# Minibinder variants against a Rhodobacterales thioesterase domain-containing protein

The target was a thioesterase domain-containing protein from Rhodobacterales.

Target sequence: MPSAPQPDRLPVAPVSAEEVERNGSGAQALIGYHLDLTGADGAGRVILDIEDRHLNRHGSLHGGIVAMMLDAAGGFAVSRASEGEGLPNVATVSLNTNYVAPARGGHRVTAVGHVTGGGRKVVFASAQLLDQDGTLLATASGVFRCIRA

Starting binder sequence: HNDDEPPTEAEKERFFSIAAEFIREQGARHGVSEQRVAHFLDIARILADDGLSDDEDLRAFLRYLEEQMQ

In silico complex, binder last:
Amino acid sequence: MPSAPQPDRLPVAPVSAEEVERNGSGAQALIGYHLDLTGADGAGRVILDIEDRHLNRHGSLHGGIVAMMLDAAGGFAVSRASEGEGLPNVATVSLNTNYVAPARGGHRVTAVGHVTGGGRKVVFASAQLLDQDGTLLATASGVFRCIRA
Amino acid sequence: HNDDEPPTEAEKERFFSIAAEFIREQGARHGVSEQRVAHFLDIARILADDGLSDDEDLRAFLRYLEEQMQ
């Protein structure tokens, strides 16, 4: 049988706005993405309204920013799933990305990360980047290490 | 005992050895490129050196590897 998420498991508590702000980063401030860590599904959601400063020379969202959003989405899903207080630090060991379609300026894109498996110290997550119409733009599969404070 | 004890070097090498054999076997079975096999071996070494040693982490990693190499 596949290891699907169990339905009707305890909902994951939303992360408060105060906790989100405490866990902001320079990369977040520089790029301007927003976090939504309130979903009961435990997902990490990273949202960007694409502006000119995010575009490559061809007018598409820069692939590095795509990877950053997917990494953050996966990492925050892992952090939300970790036992302990707050949002524990999570280190990315590996992130494998596939670029499916370009994203254009003026569009809103959301990276959605979900835990896909794990043991005690290692956790695996997937992430998808979607536009506002639900079009798949990119995917990632990641290996994350939980870091104890 | 107050903390999780760190794994011995033997326990780290057991983790790596099992993962490496699985990576090579699955890679050959599915025609995975030498570059991807090397990449997975690098991950296995990083995790082992970081102290992943118990069977729960090993089983989770082997499942991940299987999914990635299909």

All structures and outcomes here came from computed predictions of the interface, not from measurements.

## Round 1: D50L

In the starting design, which served as the first baseline, D50 in binder helix 2 lay against target R145 and formed a salt bridge with it. Changing it to leucine increased predicted affinity.

L50 kept the contact with R145 without the charge pair. Arginine has a long aliphatic stem, and covering it with leucine may have been worth more than a salt bridge competing with water. D50L was carried into the baseline.

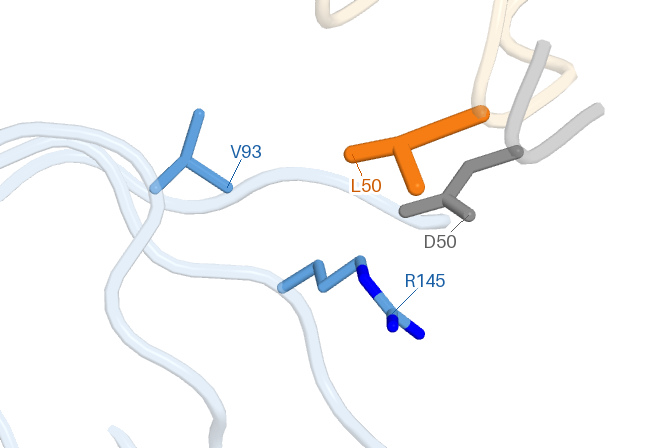
Binder change D50L beside target V93 and R145, with the old side chain in gray, the new one in orange and target residues in blue. The close-ups each come from a single predicted structure, whose polar contacts are dashed; only those that persist from model to model count as bonds in the text.

## Round 2: F61M

Methionine replaced F61, a residue of binder helix 3 that rested against target F124. The variant was a poorer predicted binder than the baseline.

M61 only grazed F124. A flexible, unbranched side chain probably could not supply the broad, rigid face that one aromatic ring offers another. F61 was retained.

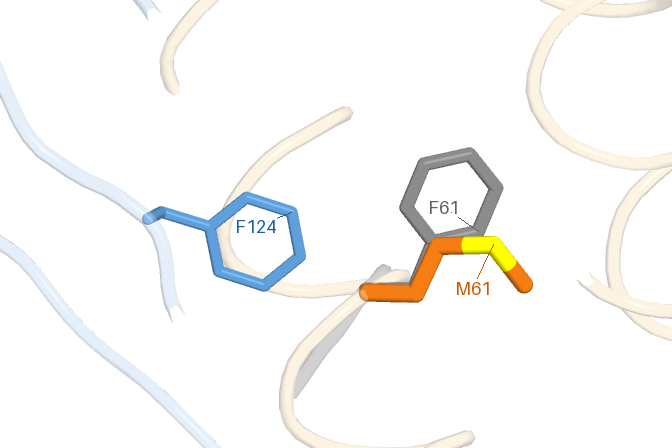
Binder change F61M with target F124.

## Round 3: L47V

L47 in binder helix 2, which sat against target V93, V122 and V143, was shortened to valine. This change was expected to reduce affinity sharply.

The variant could not be placed on the target with confidence, so its contacts were unknown. Valine is also hydrophobic, but it has less reach and is less favorable in a helix, and it may have left this patch of target valines poorly filled. The baseline kept L47.

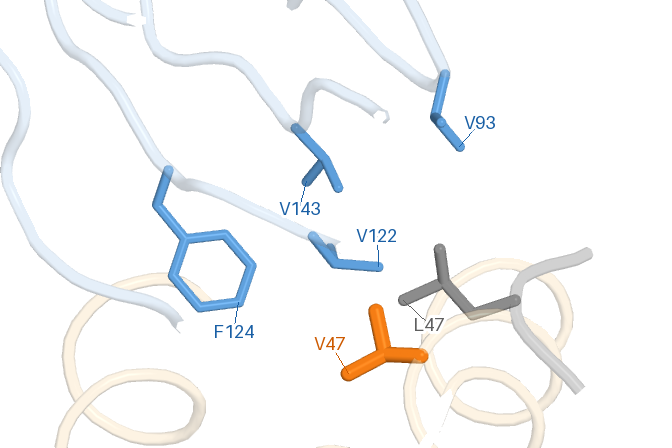
Binder change L47V among target V93, V122, F124 and V143.

## Round 4: D57N

D57 in binder helix 3 hydrogen-bonded to the backbone of target R120 and K121 and touched K121 and V122. With asparagine in its place, the design underperformed in silico by a wide margin.

No reliable binding pose emerged. Asparagine is nearly the same size as aspartate, but it is neutral and trades an acceptor oxygen for a donor group. The backbone of this target loop therefore seemed to favor a charged carboxylate, and D57 stayed.

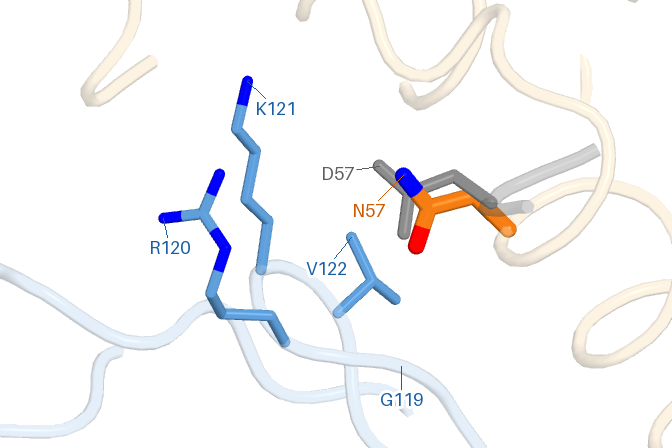
Binder change D57N next to target G119, R120, K121 and V122.

## Round 5: I46R

Arginine was introduced in binder helix 2 at I46, which made only glancing contact with target V93 in the baseline. Predicted affinity decreased.

R46 lay against V93 and hydrogen-bonded to its backbone, so the contacts alone did not explain the decline. The cost of immobilizing a long, charged side chain and stripping away some of its water may have exceeded the gain. The change was dropped.

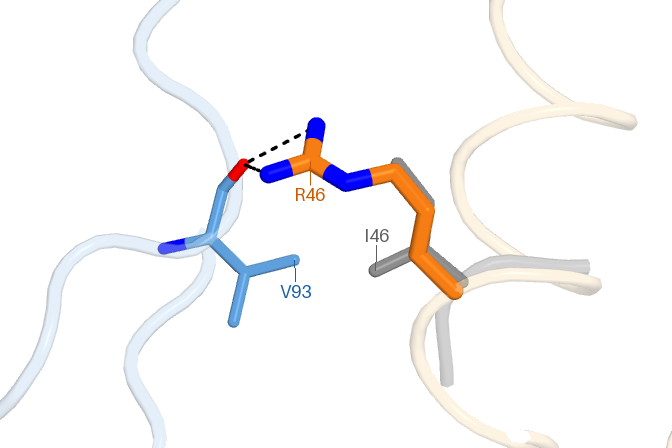
Binder change I46R with target V93.

## Round 6: L47K

Binder L47, the helix 2 contact for target V93, V122 and V143, was changed to lysine. The resulting design was expected to be a much weaker binder.

Its position on the target was too uncertain to interpret. In the baseline arrangement, lysine would have brought a charge into a nonpolar patch. Taken with L47V, this suggested that the site depended on both the shape and the hydrophobicity of leucine, which was kept.

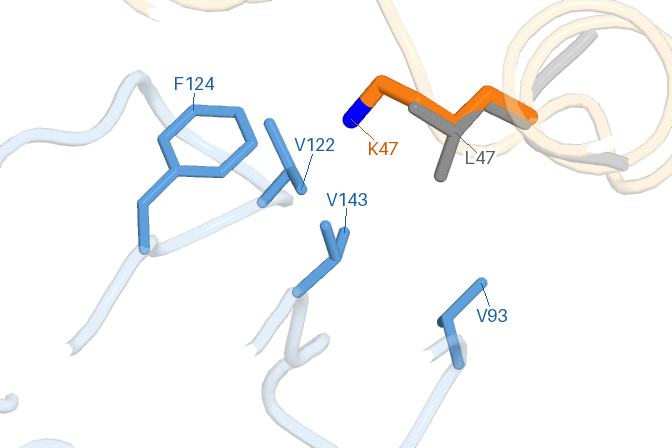
Binder change L47K, overlaid on the baseline pose, with target V93, V122, F124 and V143.

## Round 7: R59W

R59 in binder helix 3 had no persistent contact with the target and was replaced by tryptophan. Predicted affinity was essentially unchanged.

W59 found no lasting partner either. A large hydrophobic ring apparently added nothing where it did not engage the target, and the baseline remained as it was.

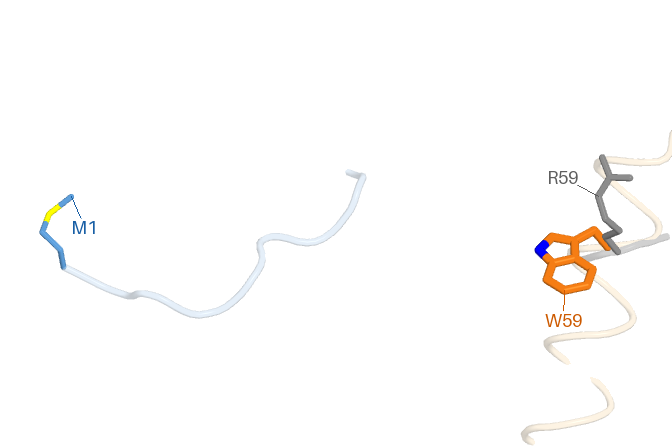
Binder change R59W with target M1.

## Round 8: R36Q

Glutamine replaced R36, a residue of binder helix 2 that did not consistently touch the target. In silico, the variant performed about as well as the baseline.

Q36 likewise formed no stable contact, which suggested that the positive charge here mattered little to the interface. The change was not carried forward.

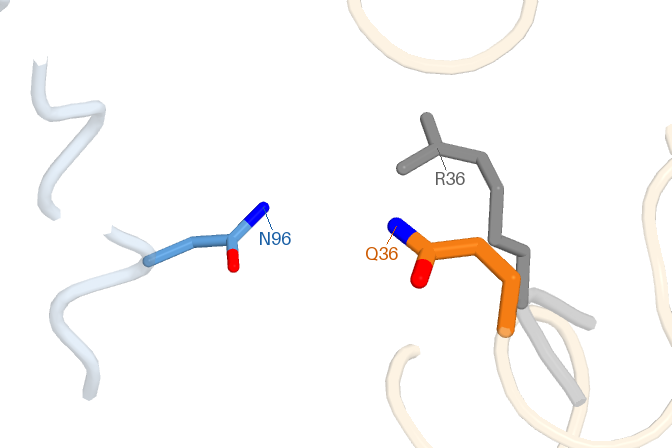
Binder change R36Q with target N96.

## Round 9: A60S

A60 in binder helix 3, which nestled against target G118, was changed to serine. This gave a poorer predicted binder.

S60 still touched G118, but nearby contacts disappeared: the salt bridge from binder D54 to target R120, the contact of binder E56 with target G119, and the hydrogen bond from binder D57 to the R120 backbone. Glycine lets a helix approach closely, and even an added hydroxyl may have disturbed that fit. A60 was retained.

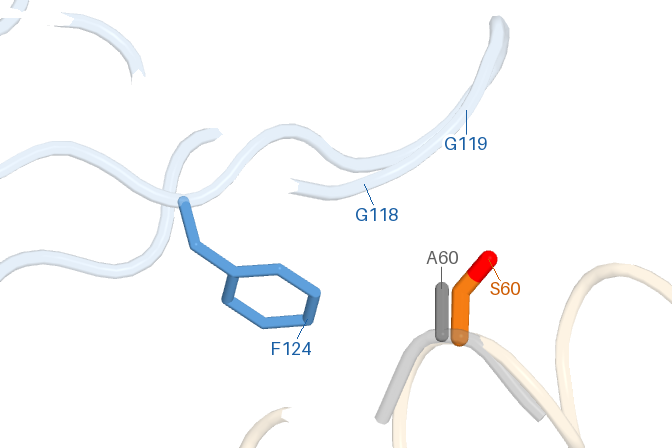
Binder change A60S near target G118, G119 and F124.

## Round 10: D54N

D54, in the binder loop between helices 2 and 3, formed a salt bridge with target R120. When it was changed to asparagine, predicted affinity decreased steeply.

The prediction gave no trustworthy arrangement of the complex. A neutral amide cannot reproduce the charge pair, so losing the attraction to R120 was a plausible cause, although an effect on the binder's own loop was also possible. Unlike the aspartate at binder position 50, this one stayed in the baseline.

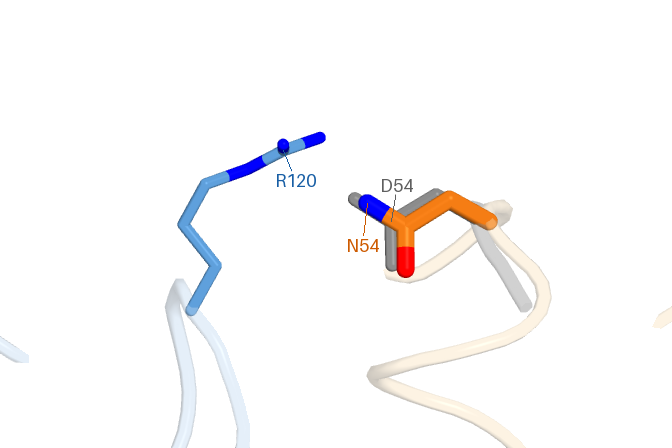
Binder change D54N, overlaid on the baseline pose, with target R120.

## Round 11: E67V

Valine was placed in binder helix 3 at E67, which had no sustained contact with the target. The variant greatly underperformed the baseline in silico.

V67 did not engage the target either. Elsewhere, the backbone of binder G51 gained a hydrogen bond to target K121, while binder L47 lost contact with target V93, binder E56 with target G119, and binder D57 its hydrogen bond to the K121 backbone. Contacts at position 67 did not explain the result, though valine's low helix propensity may have unsettled helix 3. E67 was kept.

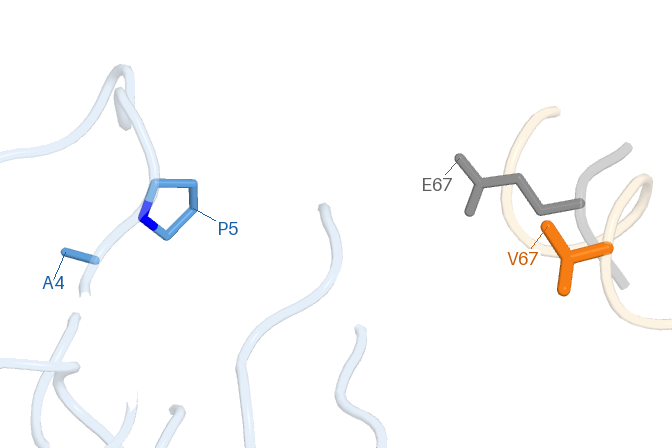
Binder change E67V with target A4 and P5.

## Round 12: A60L

Binder A60, the small helix 3 residue against target G118, was enlarged to leucine. The change was expected to reduce affinity.

L60 still met G118, and the backbone of binder G51 gained a hydrogen bond to target K121. However, binder L47 and E56 lost their respective contacts with target V93 and G119, and binder D54 lost its salt bridge to target R120. Since a polar and a nonpolar replacement had both disturbed neighboring contacts, limited room seemed the likeliest explanation. Alanine stayed.

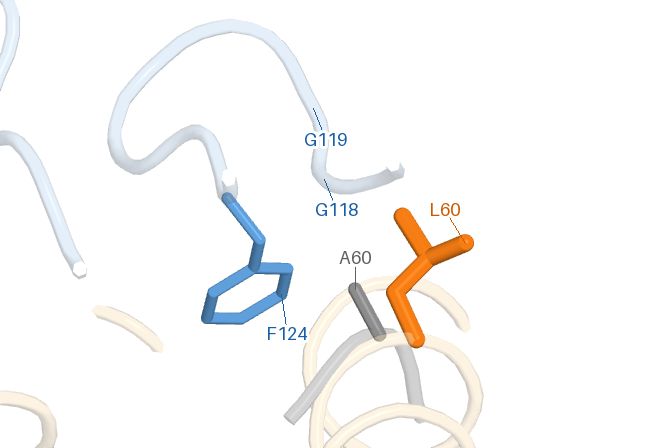
Binder change A60L near target G118, G119 and F124.

## Round 13: D57Q

Glutamine replaced binder D57, which touched target K121 and V122 and hydrogen-bonded to the backbone of R120 and K121. The variant was a far poorer predicted binder.

As with D57N, no dependable pose was found. Glutamine both removed the charge and lengthened the side chain. The two amides together pointed to the carboxylate as the important feature, and the baseline kept D57.

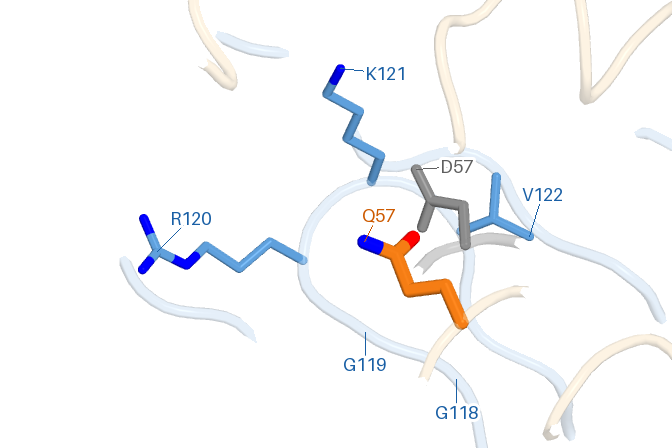
Binder change D57Q beside target G118, G119, R120, K121 and V122.

## Round 14: Y64E

Y64 in binder helix 3 lay across target F124 and V143. Changing it to glutamate produced a design expected to be a much weaker binder.

The complex could not be modelled with confidence. Glutamate removed the aromatic ring and would have set a charge against nonpolar side chains on the target's strands, probably giving up hydration with little in return. The change was discarded.

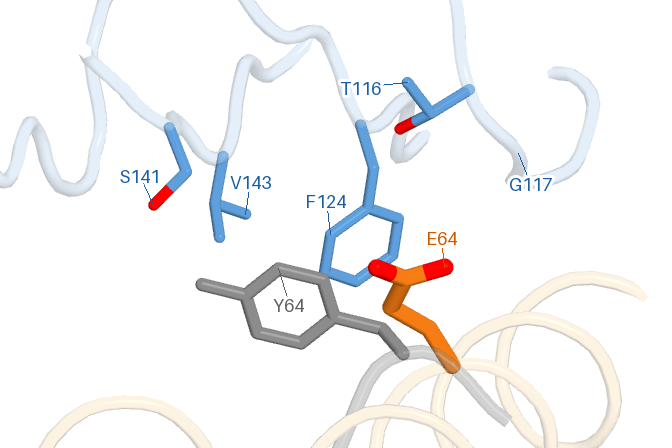
Binder change Y64E with target T116, G117, F124, S141 and V143.

## Round 15: L50V

Binder L50, in contact with target R145 since round 1, was changed to valine. The design underperformed in silico.

V50 still reached R145, but binder D57 no longer rested against target K121. Hydrophobicity alone seemed insufficient here: the longer leucine may have covered the arginine stem more fully or suited helix 2 better. L50 remained in the baseline.

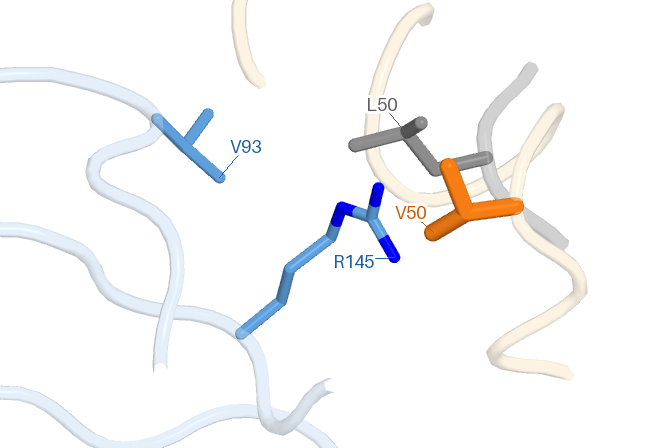
Binder change L50V beside target V93 and R145.

## Round 16: Y64W

Tryptophan replaced binder Y64, the helix 3 residue lying against target F124 and V143. This change was expected to enhance affinity.

W64 touched the same target residues. Its larger ring system probably covered more of their nonpolar surface, an interpretation that also fitted the large decline with glutamate. The baseline became D50L/Y64W.

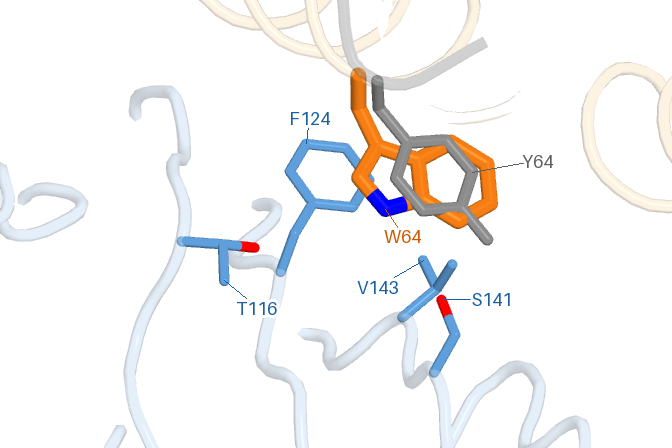
Binder change Y64W with target T116, F124, S141 and V143.

## Round 17: L52V

L52, in the binder loop between helices 2 and 3, touched target V122 and was shortened to valine. The variant outperformed the baseline in silico.

V52 kept the contact with V122. The backbone of binder G51 gained a hydrogen bond to target K121 and binder D57 came into contact with target G119, while binder E56 lost contact with target R120. A smaller side chain may have let the binder and target loops settle together more closely. The G51 bond had also appeared in poorer variants, so it was unlikely to be the whole reason. L52V was carried forward.

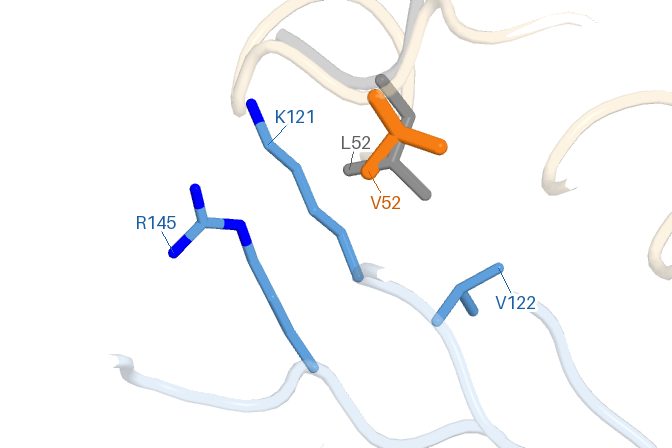
Binder change L52V near target K121, V122 and R145.

## Final design: D50L/L52V/Y64W

The best design of the series combined D50L/L52V/Y64W. It was a far better predicted binder than the starting design, and its interface was modelled with confidence.

Final binder sequence: HNDDEPPTEAEKERFFSIAAEFIREQGARHGVSEQRVAHFLDIARILADLGVSDDEDLRAFLRWLEEQMQ

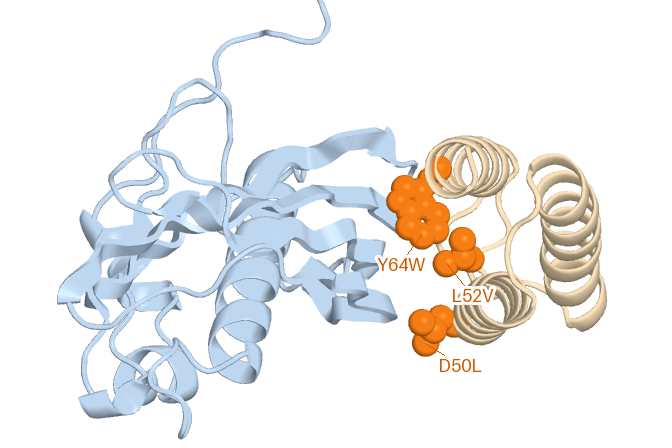
The whole final complex, with the target in pale blue, the binder in pale orange and the side chains changed by D50L/L52V/Y64W as orange spheres.

## What the predictions favored against this target

The predictions favored close nonpolar coverage of the target's strands. Binder L47 met target V93, V122 and V143, with binder I43 and I46 alongside. In helix 3, aromatic residues were preferred against target F124: phenylalanine over methionine at position 61, and tryptophan over tyrosine at position 64. Opposite target R145, leucine at binder position 50 did better than either valine or a salt-bridging aspartate.

Around the target loop from G119 to K121, the preference was for carboxylates and compact neighbors. Binder D54 paired with target R120, and binder D57 hydrogen-bonded to the loop backbone. Alanine at binder position 60 suited the close approach to target G118, and valine at binder position 52 suited target V122.

The predictions argued against replacing binder D54 or D57 with an amide, placing a charge at positions 46, 47 or 64, shortening L47 or L50, and enlarging A60. Binder positions without lasting target contacts offered no gain: R36Q and R59W made little difference, while E67V greatly reduced predicted affinity, so such positions could not be assumed free to change.